# Reading the Binding Surface of a TerD Family Protein

Start with a phenylalanine. It sits in a loop of our target, a TerD family protein from Clostridiaceae, with polar and charged residues on every side. What should a binder put against a greasy ring in such company? Our binder is a small protein of 86 residues, built from three helices joined by loops. Here are the two chains.

Target sequence: MIQNLIKGQKAELGKIREPFDVFIKMDHEISTSIDLMIWMMDEKNQVNKNNIIFYNQPYSICKSIFYDEDERKFKMHMDQIDEKIKKMVCGVTIYEDVRENRELEFSLEIQKNERSFHIHQSINTKECKNVIVGEIYLYKDLWKWNTIFYESEKEIVSCMKKIYDVHILE

Starting design: MESDEERARRILREFYRLAQAARILEEAKDEDDDDGSLFSYEDLMSQFRRLRRQIAAFAASSSSPETSRLRRLTRRLERLIAAARR

Modelled complex:
Amino acid sequence: MIQNLIKGQKAELGKIREPFDVFIKMDHEISTSIDLMIWMMDEKNQVNKNNIIFYNQPYSICKSIFYDEDERKFKMHMDQIDEKIKKMVCGVTIYEDVRENRELEFSLEIQKNERSFHIHQSINTKECKNVIVGEIYLYKDLWKWNTIFYESEKEIVSCMKKIYDVHILE
Amino acid sequence: MESDEERARRILREFYRLAQAARILEEAKDEDDDDGSLFSYEDLMSQFRRLRRQIAAFAASSSSPETSRLRRLTRRLERLIAAARR
């Protein structure tokens, strides 16, 4: 089953105690230099530095999330996520030369079993360096995806502080 | 076969990746010197030294106008990583 998501739309992923995997990846190979990140946050939006998953640290402390930078893909073992974690925020950094004004067709897939959720949107790379694409959050006993798509010219730490008032520890 | 432009873009990508990692490390509020982490000041400095060698090699082997830009970016990156030191 395939479903398109736009800003503000949510999707149900699964119950917190059930074993299932979620994959988050770029849909297509693109020529623009892009990196993905996941920030694992507790209830107070505190983040252990070692639970920021990206090219320089491709797995979480408890080995619940893995990043493959060549495929631009996260694999998430949802039942292995530390119970203090309430939110996993997905960000994208675009490393484009600011002297080139381009439209980038951003396309990202969130996959659980046979269900796929797609986010497809045009981004002006002269005006956007980072996107907070969305978050997986815990509602009662249910993991859900929320599409945020906050575009910014600022670097990713500034974006996370603005949207979540995040504190990075350790 | 990698052109001078492709090589310069690859080096620029590495520059921005290190800058991002340095910004994250700078924001971390850990005052203890914990070298058990895979993501540390020493790791970033090691990557920076490798990048600096790549830029020097590119400048030595290429007449590309990008060489002066890469040298300026190297100085900026060094300042960013220094700001992340505890």

The phenylalanine is the target's Phe54. In the starting model, the binder's Ala21, Ile24 and Phe39 all lean on it. Around it lie the target's Lys49 and Lys161, which are positive, and Asp35, Glu69 and Glu155, which are negative. Each candidate below changes the parent, meaning the best design so far. Structures and outcomes alike are computed; no assay has tested any of them.

## The end of helix 1 and the loop beyond

**Problem.** The binder's Lys29 sits in the loop just after helix 1. Its backbone hydrogen-bonds with the backbone of the target's Ile168, and it packs against Leu169. Is the effect of Lys29→Arg on predicted affinity positive, negative or null?

**Solution.** Null, by prediction, so the parent stays. Arg29 keeps the backbone bond to Ile168, though its packing on Leu169 is gone. Arginine is also long and positive, which probably explains the small effect.

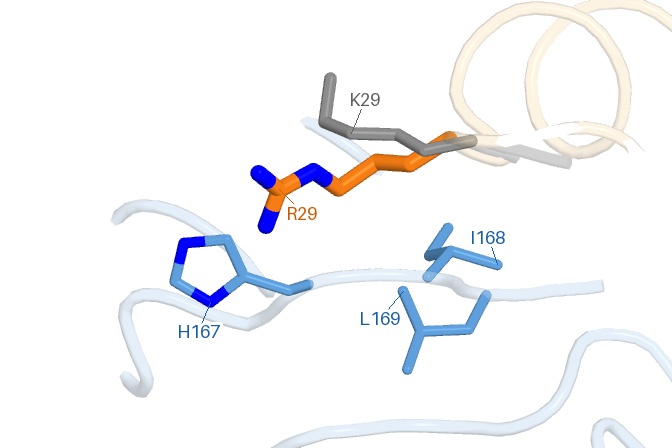
Lys29→Arg beside the target's His167, Ile168 and Leu169, with the old side chain gray, the new one orange and the target's residues blue. In every panel, a dashed line is a polar contact in that particular model; some don't hold up in repeat predictions, and the text doesn't count them.

**Problem.** Now the same mutation comes with two others: Ile24→Gln/Lys29→Arg/Leu38→Phe. The binder's Ile24, on helix 1, packs among the target's Trp39, Ile52, Phe54 and Val157. Leu38, in the loop, rests on Tyr59. Does the trio raise, lower or preserve predicted binding?

**Solution.** It lowers it, by a large margin in the prediction, and the parent stays. The model no longer places the binder with confidence, so there are no new contacts to read. Lys29→Arg looked harmless alone, so suspicion falls on the other two. Polar glutamine in an oily pocket is a plausible culprit, but nothing here separates it from Leu38→Phe.

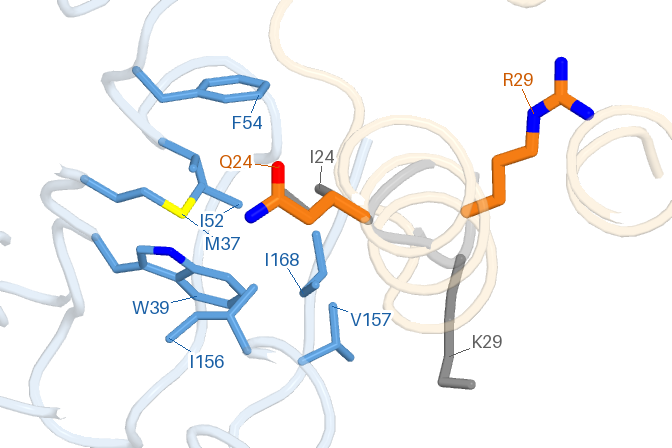
Ile24→Gln and Lys29→Arg laid onto the earlier design's pose, near the target's Trp39, Phe54, Val157 and Ile168.

## The middle of helix 1 and the start of helix 2

**Problem.** Take Gln20→Tyr/Asp43→Tyr/Leu44→Ser. The binder's Gln20, on helix 1, packs on the target's Met37, Thr93 and Ile156 and hydrogen-bonds to Thr93 and Tyr95. On helix 2, Asp43 hydrogen-bonds to Asn56, which Leu44 only grazes. What would you expect the three to do to the strength of binding?

**Solution.** Probably weaken it, and the predicted drop is large. The parent stays. The modelled pose is lost, so no single mutation can be blamed. One possibility is that two bulky tyrosines are hard to fit where smaller side chains sat.

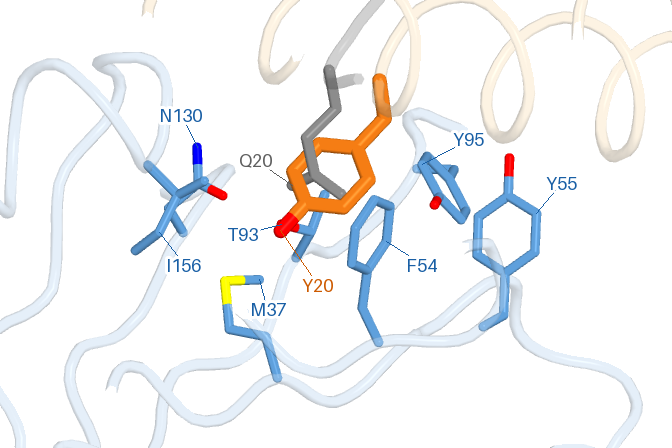
Gln20→Tyr near the target's Met37, Thr93, Tyr95 and Ile156.

**Problem.** Return to Asp43 alone, with its hydrogen bond to the target's Asn56. Is Asp43→Asn an upgrade?

**Solution.** Yes, a predicted upgrade, and this candidate becomes the parent. Yet Asn43 makes no steady contact with the target. Elsewhere, the binder's Ile24 shifts from Ile52 and Phe54 towards Ile156, and Asp34 gains a hydrogen bond to Asn50. The mutation removes a negative charge, but the contacts do not explain why that should help.

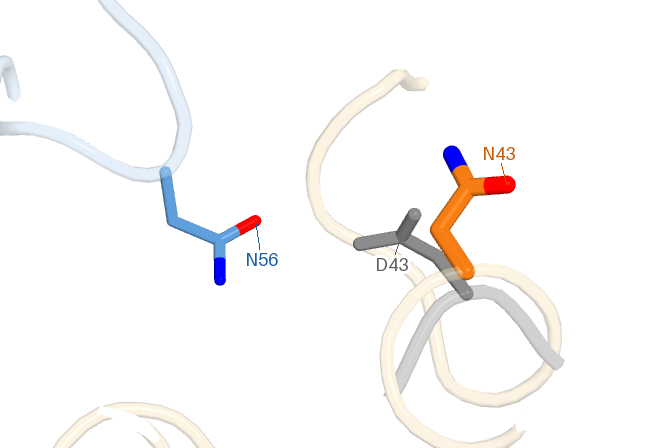
Asp43→Asn beside the target's Asn56.

**Problem.** Next comes Arg13→Leu/Glu27→Ala/Gln47→Arg. On helix 1, the binder's Arg13 packs on the target's Thr32, hydrogen-bonds to its backbone, and forms salt bridges with Asp35 and Glu69. Further along, Glu27 pairs with Lys161 and packs on it, Val157 and Ile168. Gln47, on helix 2, hydrogen-bonds to Asn56. Does the set make this binder a better binder?

**Solution.** No, a worse one, according to the prediction, so the parent stays. Leu13 packs on Ser33 and Tyr95, and Ala27 keeps only Val157. Arg47 does gain something: a salt bridge with Glu69, packing on Tyr55 and a hydrogen bond to that residue's backbone. Perhaps this does not repay the charge pairs lost at 13 and 27, though the three effects cannot be separated.

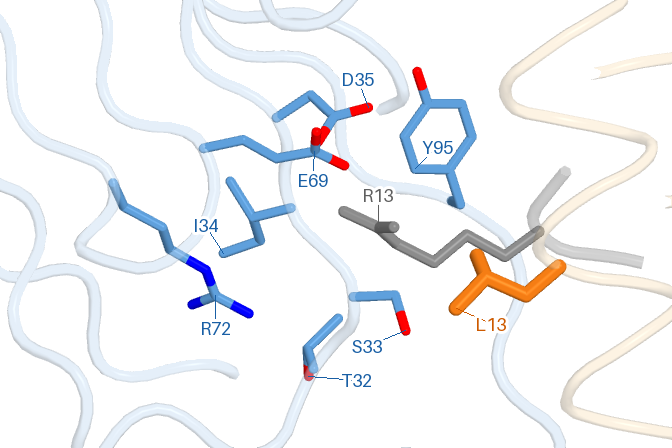
Arg13→Leu near the target's Thr32, Asp35, Glu69 and Tyr95.

## Helix 1, from its rim to its core

**Problem.** The binder's Leu12 lies at the rim, just grazing the target's Asp97. Is the effect of Leu12→Tyr on predicted affinity positive, negative or null?

**Solution.** Null, as modelled, and the parent stays. Tyr12 finds no steady contact either. A residue with so little to lose can probably change cheaply.

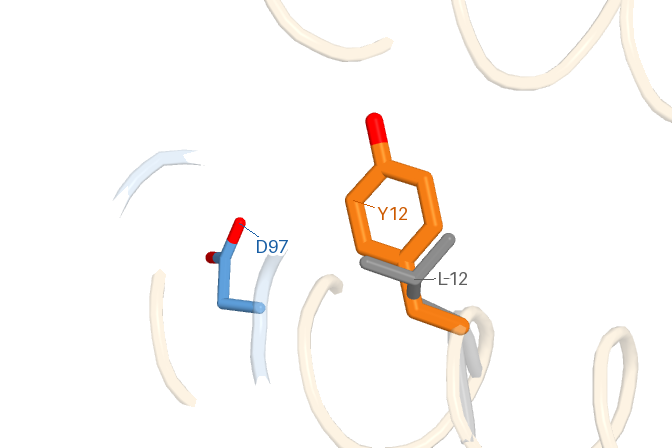
Leu12→Tyr near the target's Asp97.

**Problem.** Now the core: Ala21→Leu/Ile24→Val/Glu27→Asn. The binder's Ala21 packs on the target's Phe54; Ile24 on Trp39, Ile156 and Val157; Glu27 on Val157, Lys161 and Ile168, with a salt bridge to Lys161. Does the set raise, lower or preserve predicted binding?

**Solution.** It lowers it, and the predicted loss is large. The parent stays. With no confident pose to inspect, the blame remains shared. Asparagine does lack the charge that paired with Lys161, which may be part of the story.

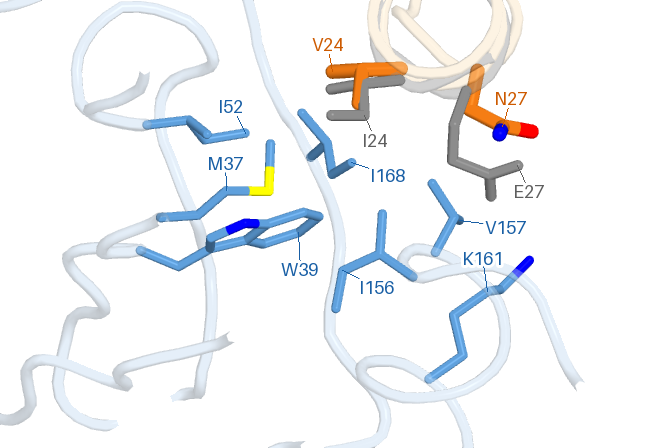
Ile24→Val and Glu27→Asn laid onto the earlier design's pose, near the target's Trp39, Ile156, Val157 and Lys161.

**Problem.** One mutation, and a small one: Ala28→Val. Near the end of helix 1, the binder's Ala28 packs on the target's Lys49 and Ile168. What would you expect the change to do to the strength of binding?

**Solution.** Probably weaken it, and greatly, if the prediction holds. The parent stays. The model loses its confident placement. Valine is just as oily but bulkier, so a lack of room is the likely reason.

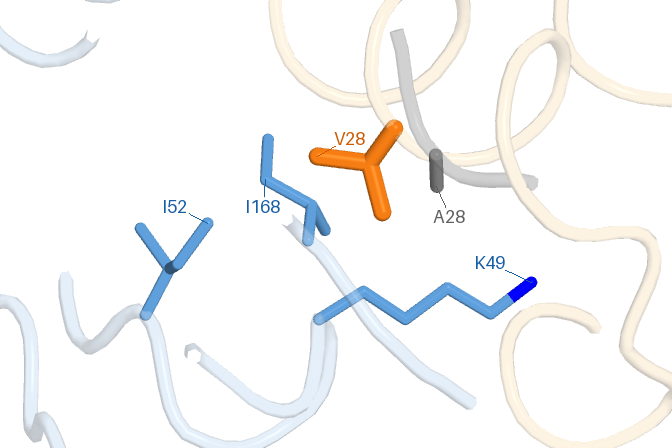
Ala28→Val near the target's Lys49, Ile52 and Ile168.

## Helix 3 and the long loop

**Problem.** On helix 3, the binder's Glu66 forms a salt bridge with the target's Arg99. Is Glu66→Arg, a full reversal of charge, an upgrade?

**Solution.** No, more of a sidegrade in the prediction, and the parent stays. Arg66 has no steady contact. The binder's Arg69, once close to the like-charged Arg99, is no longer near it. Losing an attraction and a repulsion together may roughly cancel out.

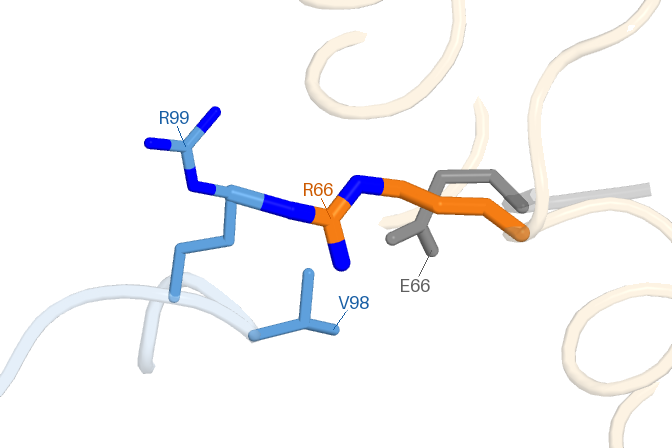
Glu66→Arg near the target's Val98 and Arg99.

**Problem.** Back to the binder's Lys29, whose backbone bonds with that of the target's Ile168. Does Lys29→Tyr make this binder a better binder?

**Solution.** No, a much worse one by prediction, and the parent stays. The confident pose disappears. Arginine was tolerated here, so the likely trouble is swapping a flexible, positive chain for a rigid, uncharged ring.

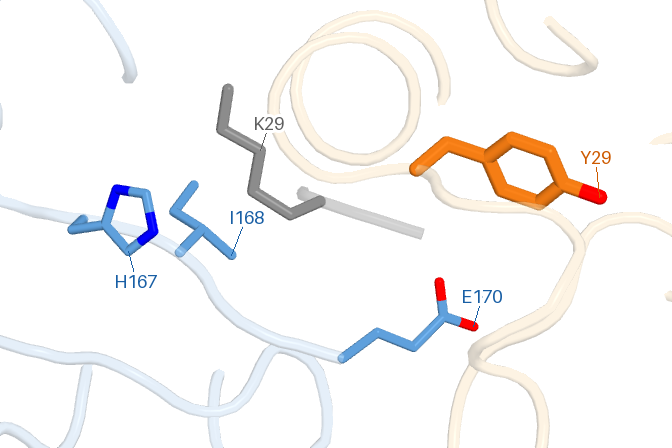
Lys29→Tyr laid onto the earlier design's pose, near the target's His167, Ile168 and Glu170.

**Problem.** In the loop, the binder's Ser37 hydrogen-bonds to the target's Lys49 and Asn50. Is the effect of Ser37→Ala on predicted affinity positive, negative or null?

**Solution.** Negative, and strongly so in the model. The parent stays, and again no confident pose survives. Alanine lacks the hydroxyl, so it cannot replace any hydrogen bond the serine side chain made.

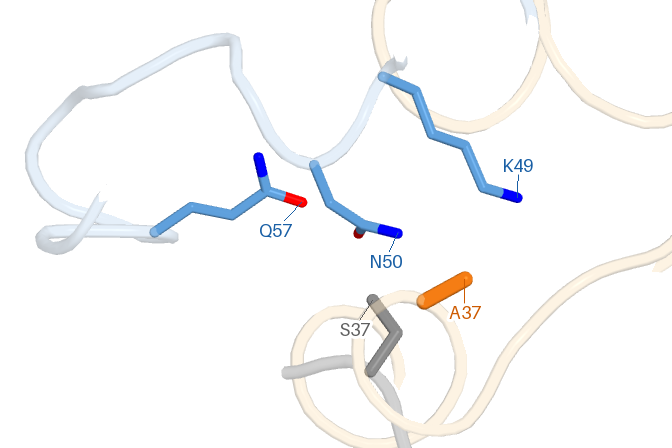
Ser37→Ala near the target's Lys49, Asn50 and Gln57.

## The charged face, the rim and the centre

**Problem.** Consider Arg13→Asn/Arg17→Gln/Asp32→Tyr. Both of the binder's arginines form salt bridges with the target's Asp35 and Glu69. Arg13 also holds Thr32, while Arg17 packs on Tyr55 and Tyr95 and lends its backbone to a hydrogen bond with Tyr55. Asp32, in the loop, barely reaches Glu170. Does the trio raise, lower or preserve predicted binding?

**Solution.** It lowers it, with a large predicted fall, and the parent stays. No confident pose remains. Removing both positive charges opposite two acids is a reasonable suspect, though Asp32→Tyr came along too.

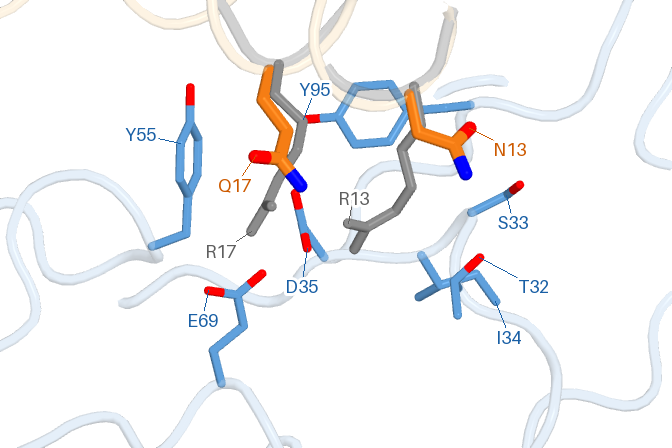
Arg17→Gln and Arg13→Asn laid onto the earlier design's pose, near the target's Thr32, Asp35, Tyr55 and Glu69.

**Problem.** The binder's Leu12 again, still only brushing the target's Asp97. What would you expect Leu12→Trp to do to the strength of binding?

**Solution.** Probably nothing, the model suggests, and the parent stays. Trp12 makes no steady contact, just like tyrosine before it. The hydrogen bond from the binder's Asp34 to Asn50 goes missing, with no visible cost.

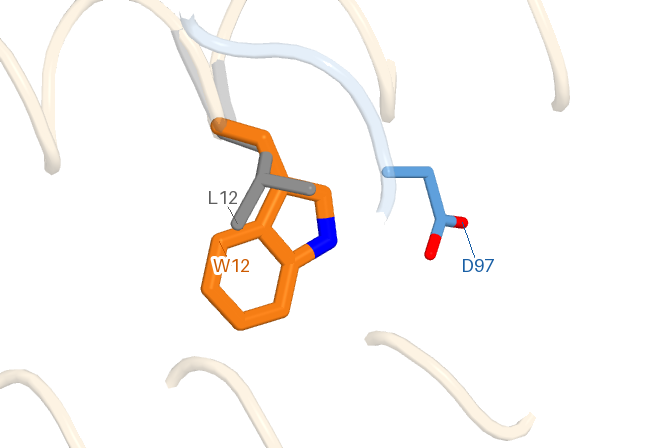
Leu12→Trp near the target's Asp97.

**Problem.** Now Gln20→Val/Ala21→Val/Phe39→Leu. The binder's Gln20 hydrogen-bonds to the target's Thr93 and Tyr95 and packs on Thr93 and Ile156. Ala21 packs on Phe54. Phe39, in the loop, packs on Lys49, Phe54 and Gln57, with a backbone hydrogen bond to Lys49. Is the trio an upgrade?

**Solution.** Yes, a predicted upgrade, and it becomes the parent. Val20 packs on Met37, Val21 reaches both Phe54 and Asn56, and Leu39 keeps every contact of the old phenylalanine. The binder's Ile24 returns to Ile52 but leaves Trp39 and Ile156, and Leu18 loses its backbone bond to Tyr55. Extra oily surface near Phe54 may help, but the credit belongs to the group.

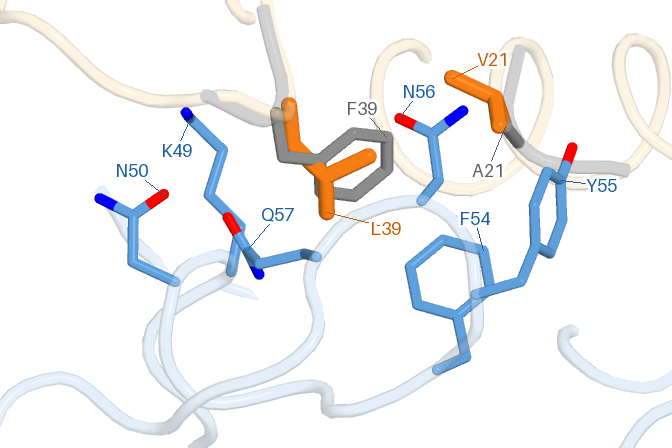
Phe39→Leu and Ala21→Val near the target's Lys49, Phe54, Asn56 and Gln57.

**Problem.** The binder's Asp33, in the loop, forms a salt bridge with the target's Lys49. Does Asp33→Pro make this binder a better binder?

**Solution.** No, it's no different as far as the prediction can tell, so the parent stays. Pro33 has no steady contact. The salt bridge is lost, yet the binder's Asp30 also sits by Lys49 and may cover for it.

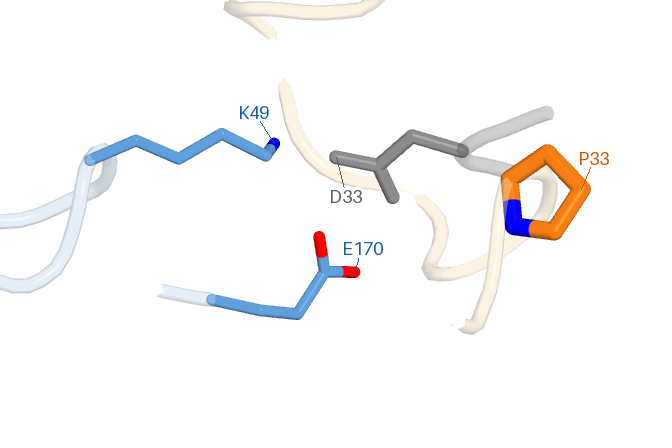
Asp33→Pro near the target's Lys49 and Glu170.

The best design overall is therefore the parent that carries Asp43→Asn and Gln20→Val/Ala21→Val/Phe39→Leu. It is predicted to be far better than the starting design.

Final design: MESDEERARRILREFYRLAVVARILEEAKDEDDDDGSLLSYENLMSQFRRLRRQIAAFAASSSSPETSRLRRLTRRLERLIAAARR

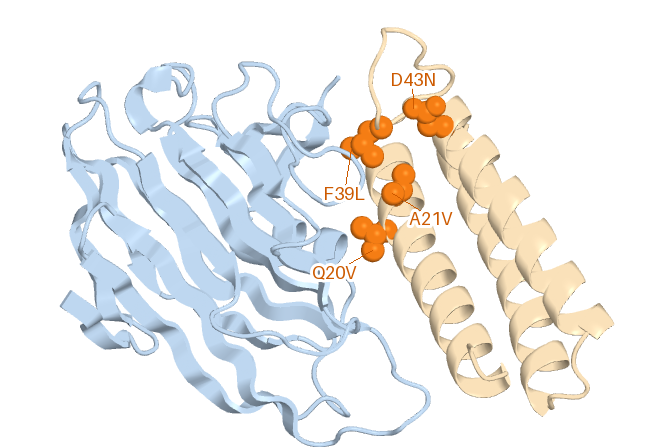
The whole final complex, with the target pale blue, the binder pale orange and the side chains that differ from the start shown as orange spheres.

## What this target wants from a binder

The predictions favor a helix 1 that changes character along its length. At 13 and 17, arginines suit the target's Asp35 and Glu69; at 27, glutamate suits Lys161. Replacements there did poorly, but always in company, so each residue's own share is unknown.

Between these charges, the surface favors oily side chains of the right size. Keep isoleucine at 24, since both sets that changed it fared far worse. Valines at 20 and 21 belong to a favored trio, while tyrosine at 20 and leucine at 21 appeared in failing sets. At 39, leucine holds the same contacts as phenylalanine.

The single mutations teach most clearly. Keep alanine at 28, where even valine seems too much. Keep lysine or arginine at 29 and avoid tyrosine. Keep serine at 37, facing Lys49 and Asn50. Prefer asparagine to aspartate at 43, even though the contacts do not say why.

Positions 12, 33 and 66 tolerated the changes tried, so they are the freer places to experiment. A visible salt bridge, as at 33 and 66, is not always one the prediction depends on.